The target is an antitoxin from Thermoprotei.

Target sequence: MKVISIRDKTYVKLKKVKNILRAESFGEAIEKLIEAFYEKRRRYFLELIEKTRLPEEEVEKVEKAIKKIEEREWW

Starting binder: MSEKQILENALMILLRAARVPASDKEEFEKAYDEIEDFVDNNFSSGEDLVKFLKKNKDDIDEFIYERALKVAENFAKLDQ

Folding the sequences together gives this model.
Amino acid sequence: MKVISIRDKTYVKLKKVKNILRAESFGEAIEKLIEAFYEKRRRYFLELIEKTRLPEEEVEKVEKAIKKIEEREWW
Amino acid sequence: MSEKQILENALMILLRAARVPASDKEEFEKAYDEIEDFVDNNFSSGEDLVKFLKKNKDDIDEFIYERALKVAENFAKLDQ
């Protein structure tokens, strides 16, 4: 078990989030917040990648490049 | 893990992410998680991964470098 110290105003915010998430513990609330953080990052990353999406004719070149690296023939 | 192995793994992971279609959400989430784990294990941030690629530019095929760098730069933007 790990213990953390937080300031009073952080505690108030975390308790409010715990209630909103209907978490049964602060541990559960923190786990849900961590997952939401990564989910937001994944979504934003998808948006960025879509703006820079490879043309379909380059996908095959990327596949060949990956195979070269896996076979250690790219140096 | 040697610097050469770190570079090889970085390029493979970034290129795999570059080719995943957006319609394949499960595969895309796996590609993101792989980058996140890789950066967490080997660097302090996505920016440090970007710097690492630039440091090694002369040792990387231009096609591979440009595509991998774009993905790394997009990943680094998540911290801004």

All structures and outcomes here are computed predictions, and none has been confirmed by experiment.

## Round 1

Q: The binder's L7 rests on target W74 and W75, and its F63 on target K61 and V62. Does L7I with F63N sacrifice binding strength?

A: No, predicted strength is roughly preserved, and the starting design stays. I7 keeps only target W74, and N63 has no lasting contact. New contacts elsewhere, including binder L11 against target I69, may compensate.

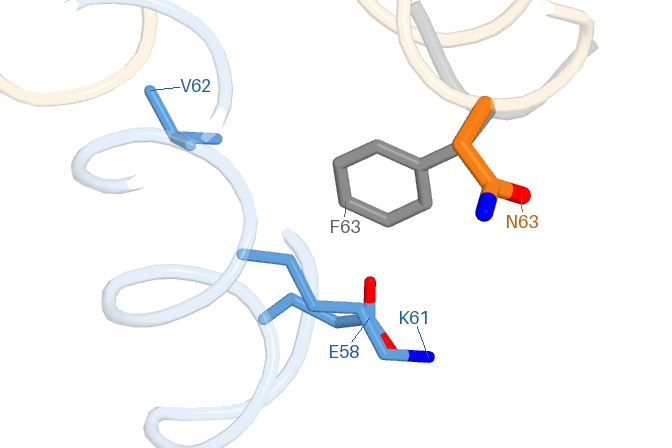
F63N beside target E58, K61 and V62, with the old side chain gray, the new one orange and target residues blue. Here and below, any dashes link polar atoms that lie close in one sampled model; some don't hold up in repeat predictions, and the text doesn't count them.

## Round 2

Q: Binder M12 meets target I69 and E70, Y32 hydrogen-bonds to target R41, and K70 touches target T52. Is combining M12L, Y32F and K70Q affinity-enhancing, affinity-reducing or affinity-neutral?

A: Affinity-neutral in the prediction, so it is not kept. F32 loses the hydrogen bond, but all three replacements retain their packing partners, which may explain the tolerance.

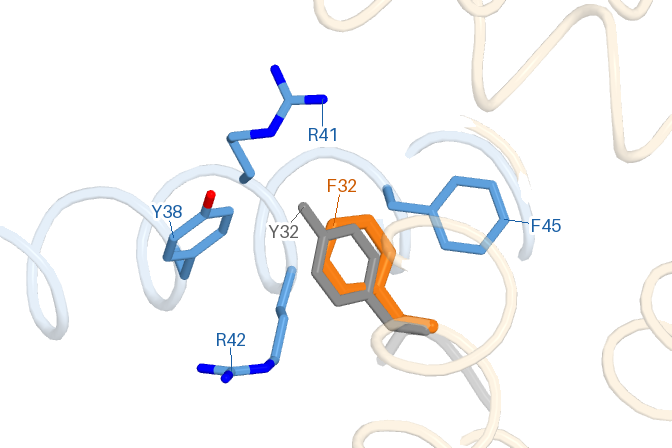
Y32F beside target Y38, R41, R42 and F45.

## Round 3

Q: Binder L11 touches target W74, while R19 lies against target V62 and I66 and salt-bridges to E63. How would you describe the impact of L11K and R19L on binding?

A: Negligible, the prediction suggests, and neither is kept. K11 leaves target W74. L19 gives up the salt bridge but adds target V59, a nonpolar contact that may offset the losses.

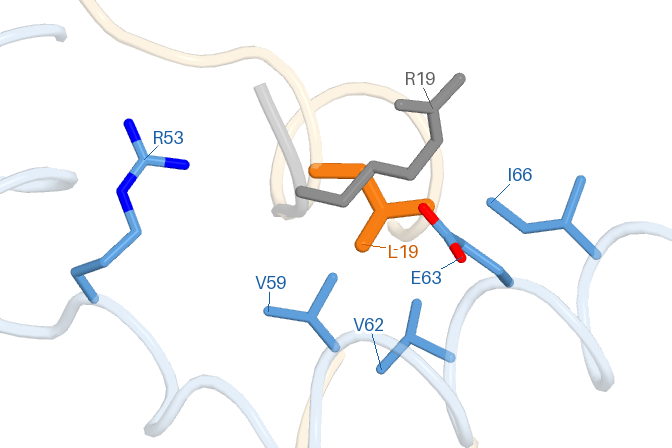
R19L among target R53, V59, V62, E63 and I66.

## Round 4

Q: Binder A18 grazes target R53 and L54, E36 touches target Y38 and salt-bridges to R41, and L78 meets target R41, Y44 and F45. Do A18E, E36L and L78H sacrifice binding strength?

A: No, predicted strength improves, and this becomes the best design so far. E18 makes a backbone hydrogen bond to target R53, L36 keeps only target Y38, and H78 retains its neighbours. Binder F63 also gains target L54 and A65. That broader packing may help, but no single mutation can take the credit.

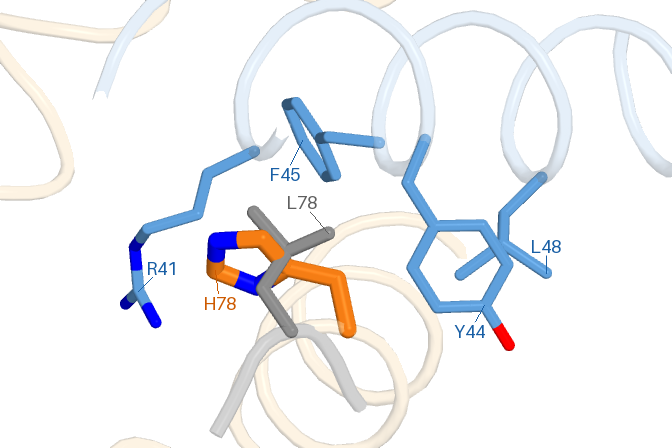
L78H beside target R41, Y44, F45 and L48.

## Round 5

Q: On binder helix 4, K70 brushes target T52, V71 touches target I49, and H78 meets target R41, Y44 and F45. Would you categorise K70Q, V71T and H78L together as enhancing, reducing or neutral for affinity?

A: Neutral, as modelled, so they are set aside. Q70 settles against target T52 and the other two keep their partners, perhaps leaving this helix's fit little changed.

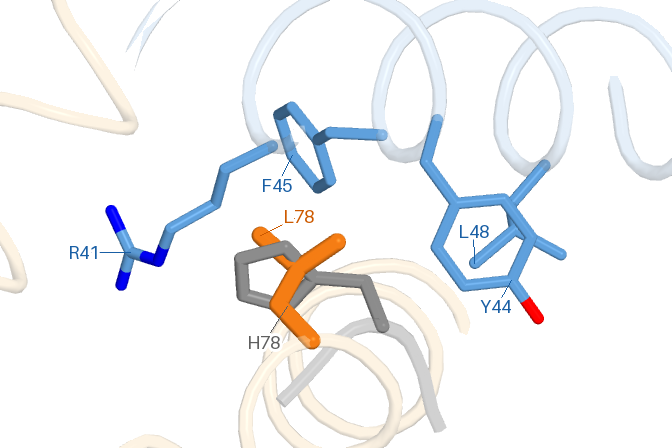
H78L beside target R41, Y44, F45 and L48.

## Round 6

Q: Binder E8 and L11 touch target W74, E8 also salt-bridges to target R72, and F63 covers target L54, K61, V62 and A65. What impact do E8L, L11I and F63E have on binding?

A: A strongly negative one is predicted, and they are dropped. The binder cannot be placed reliably, so its new contacts are unknown. Removing a salt bridge while putting charge on a largely nonpolar patch is a plausible cause.

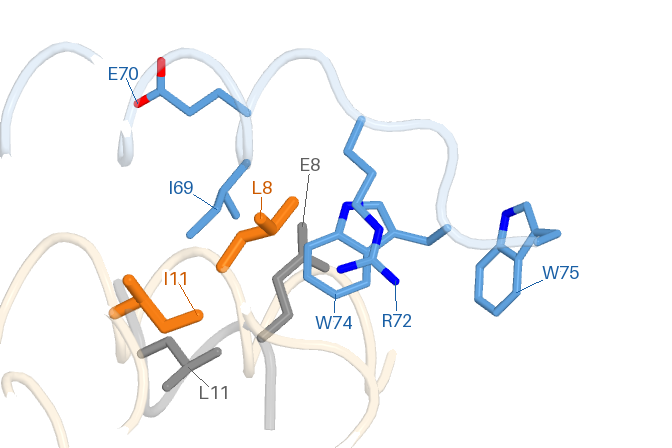
E8L and L11I near target I69, E70, R72, W74 and W75.

## Round 7

Q: Binder loop residue A22 skims target L46, E50 and R53, and F63 still covers the patch around target V62. Does A22G with F63E sacrifice binding strength?

A: Yes, much predicted strength is lost, and the pair is discarded. G22 makes a backbone hydrogen bond to target E50, but E63 only grazes target K61. Lost aromatic packing may be responsible, although glycine could also loosen the loop.

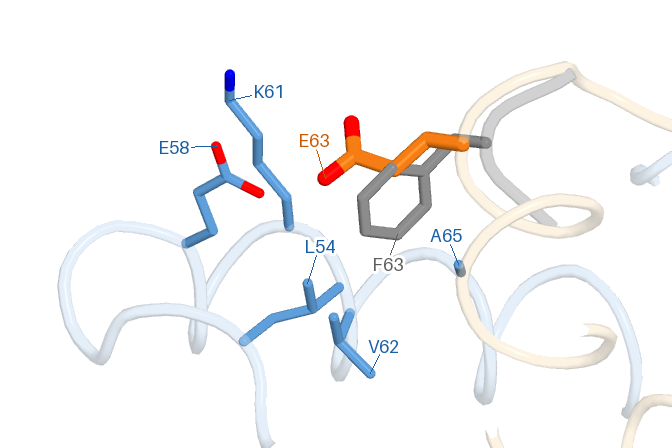
F63E beside target L54, E58, K61, V62 and A65.

## Round 8

Q: Binder N9 has no regular target contact, and V71 touches target I49. Is N9R with V71T affinity-enhancing, affinity-reducing or affinity-neutral?

A: Affinity-enhancing by prediction, and both join the best design so far. T71 shifts to target F45, while R9 has no steady partner. Binder K4, E8 and D61 gain contacts with target W74, which may help. The mutated residues' own contacts do not explain the gain.

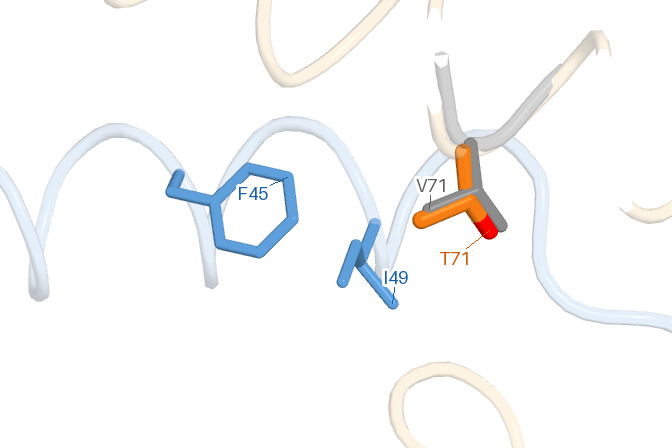
V71T beside target F45 and I49.

## Round 9

Q: Binder Y32 hydrogen-bonds to target R41, while R67 bonds to the backbone of target T52 and leans on L54. How would you describe the impact of Y32F and R67I?

A: Negative for predicted binding, so neither stays. Both replacements keep their packing but lose their hydrogen bonds, suggesting that at least one of those bonds is useful.

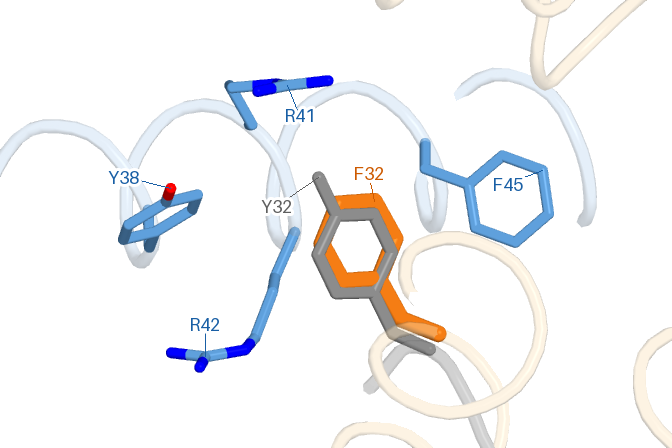
Y32F with target Y38, R41, R42 and F45.

## Round 10

Q: Binder R16 and R19 salt-bridge to target E70 and E63 respectively, and H78 meets target R41, Y44 and F45. Do R16K, R19I and H78L sacrifice binding strength?

A: Yes, computed strength falls, and they are dropped. K16 keeps its bridge and L78 its neighbours, while I19 trades its bridge for target V59 and V62. That trade may cost something, but round 3 tolerated losing the same bridge, so the cause is unclear.

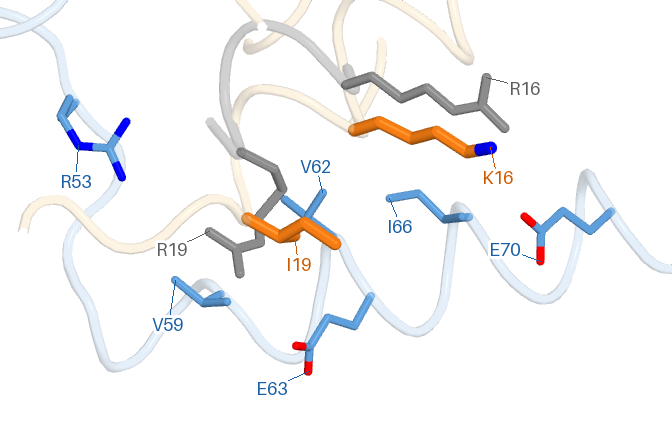
R19I and R16K among target R53, V59, V62, E63, I66 and E70.

## Round 11

Q: Binder A22 touches target L46, F28 covers target F45, L46 and I49, and F75 meets target F45. Is combining A22R, F28V and F75V affinity-enhancing, affinity-reducing or affinity-neutral?

A: Sharply affinity-reducing, as modelled, and it is not kept. R22 salt-bridges to target E50 but sits near the like-charged R53. V75 still touches target F45, whereas V28 loses all three partners. Valine is probably too small to cover this hydrophobic face.

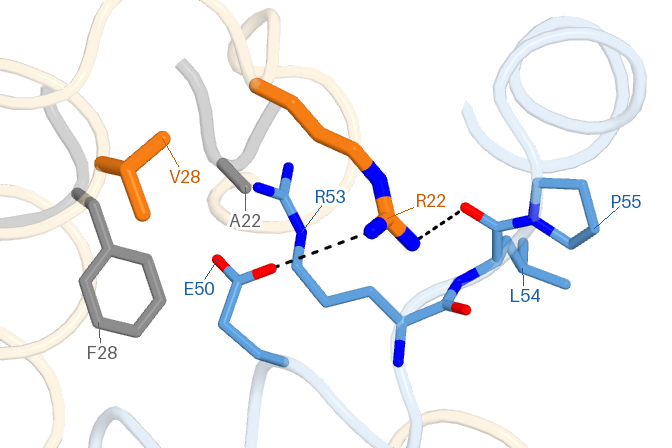
A22R and F28V near target E50, R53, L54 and P55, with the old binder laid onto the new pose.

## Round 12

Q: Binder K4 touches target W74 and W75, E18 bonds through its backbone to target R53, and R19 pairs with target E63. What impact do K4W, E18W and R19W have on binding?

A: A very negative one is expected, so they are discarded. No trustworthy arrangement of the complex emerges. Three bulky rings replacing charged side chains may simply not fit.

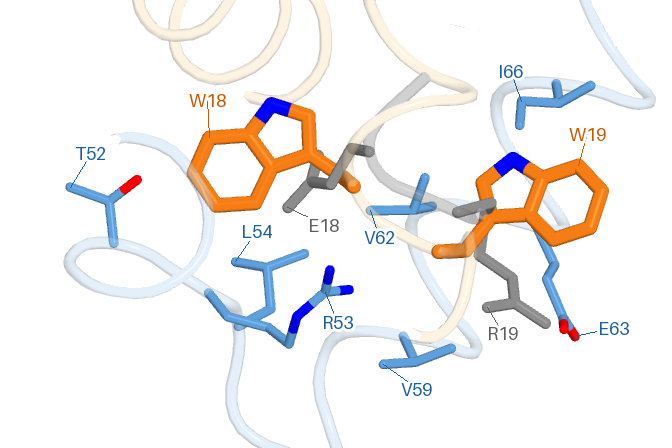
E18W and R19W near target T52, R53, L54, V59, V62, E63 and I66.

## Round 13

Q: Binder M12 lies against target I69 and E70, and Y32 hydrogen-bonds to target R41. Does M12L with Y32F sacrifice binding strength?

A: Yes, predicted strength drops, and neither is kept. L12 holds only target I69, and F32 lacks the bonding hydroxyl. Round 2 tolerated both alongside K70Q, so their cost seems to depend on the surrounding sequence.

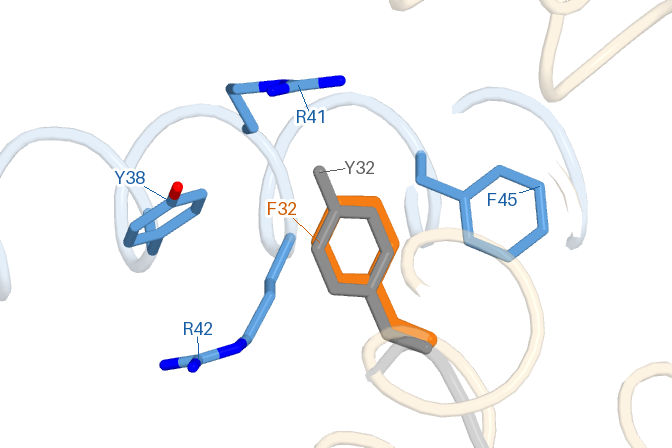
Y32F near target Y38, R41, R42 and F45.

## Round 14

Q: Binder E18 makes a backbone hydrogen bond to target R53, and F75 rests on target F45. Would you categorise E18A with F75Y as enhancing, reducing or neutral for affinity?

A: Strongly reducing in the prediction, so the pair is dropped. Both contacts survive and so cannot explain the result. Elsewhere, binder K4 and E8 lose their hold on target W74, which may contribute.

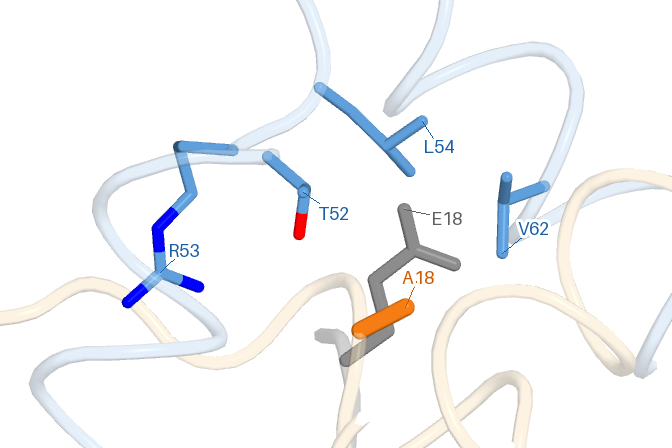
E18A beside target T52, R53, L54 and V62.

## Round 15

Q: Binder K4 lies on target W74 and W75, while R67 touches target L54 and bonds to the T52 backbone. How would you describe the impact of K4N and R67Y?

A: Heavily negative for modelled binding, and neither stays. N4 loses both tryptophans, and Y67 keeps target L54 without the hydrogen bond. Either site may need the reach of a long, flexible side chain.

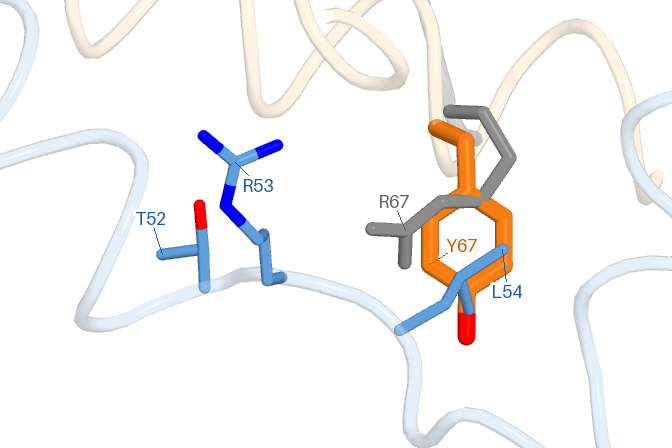
R67Y beside target T52, R53 and L54.

## Round 16

Q: Binder L11 touches target W74, M12 meets target I69 and E70, and N74 hydrogen-bonds to target T52 and the L48 backbone. Do L11M, M12F and N74S sacrifice binding strength?

A: Yes, predicted strength falls steeply, and all are dropped. The complex is too uncertain to read contacts from. Serine may be too short for asparagine's two bonds, or phenylalanine too bulky at position 12.

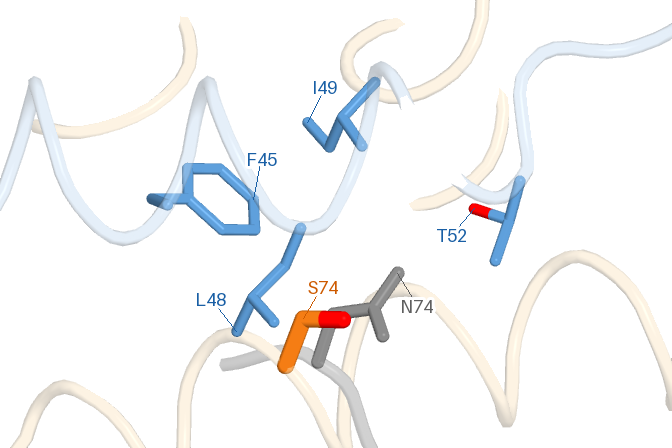
N74S beside target F45, L48, I49 and T52.

## Round 17

Q: Binder L36 rests on target Y38, and F63 spans target L54, K61, V62 and A65. Is L36E with F63M affinity-enhancing, affinity-reducing or affinity-neutral?

A: Affinity-reducing, as computed, so it is not adopted. E36 only skims target Y38, and M63 retains just target K61. Reduced nonpolar packing at either site is a likely reason.

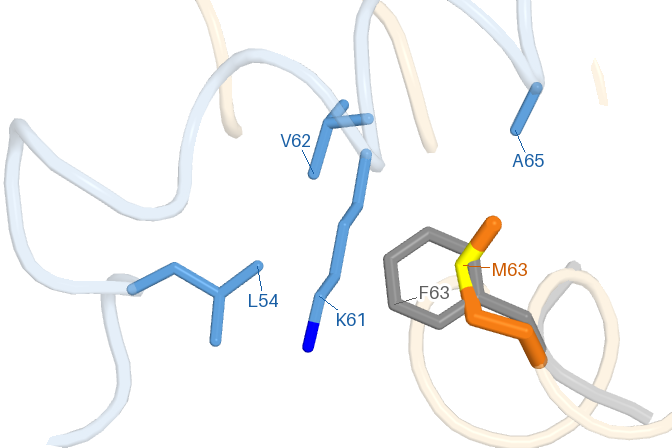
F63M beside target L54, K61, V62 and A65.

## What the predictions favor

The best design overall carries A18E, E36L and L78H from round 4, plus N9R and V71T from round 8. It is predicted to bind far better than the starting design.

Final binder: MSEKQILERALMILLRAERVPASDKEEFEKAYDEILDFVDNNFSSGEDLVKFLKKNKDDIDEFIYERALKTAENFAKHDQ

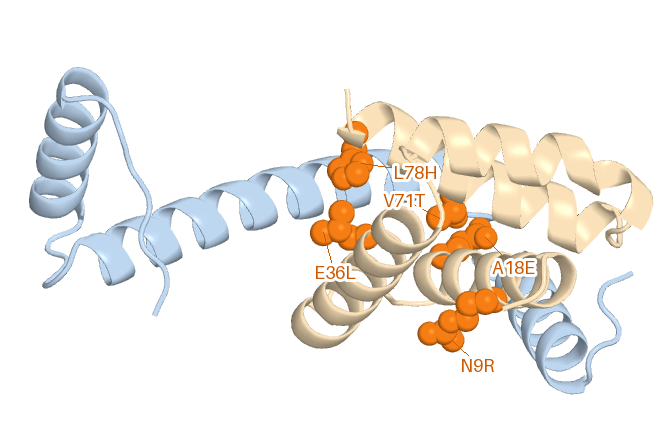
The final complex, with the target pale blue, the binder pale orange and side chains that differ from the start as orange spheres.

Because mutations came in groups, preferences at single positions are inferences. The predictions favor aromatic cover for the target's hydrophobic surfaces: binder F28, Y32 and F75 around target F45, and binder F63 across target L54, V62 and A65. Replacing F63 was tolerated only before it gained that wider footprint. The best design also surrounds target W74 with binder K4, L7, E8 and L11, and sets binder L36 against target Y38.

Among polar residues, the predictions favor binder R67 and N74 bonding to target T52, the Y32 hydroxyl reaching target R41, and glutamate at binder position 18. Binder R16 and R19 complement target E70 and E63, although leucine at 19 was tolerated once.

They disfavor shrinking the aromatic side chains, putting negative charge at position 63, loading helix 1 with bulky rings, and giving up hydrogen bonds for side chains that only pack.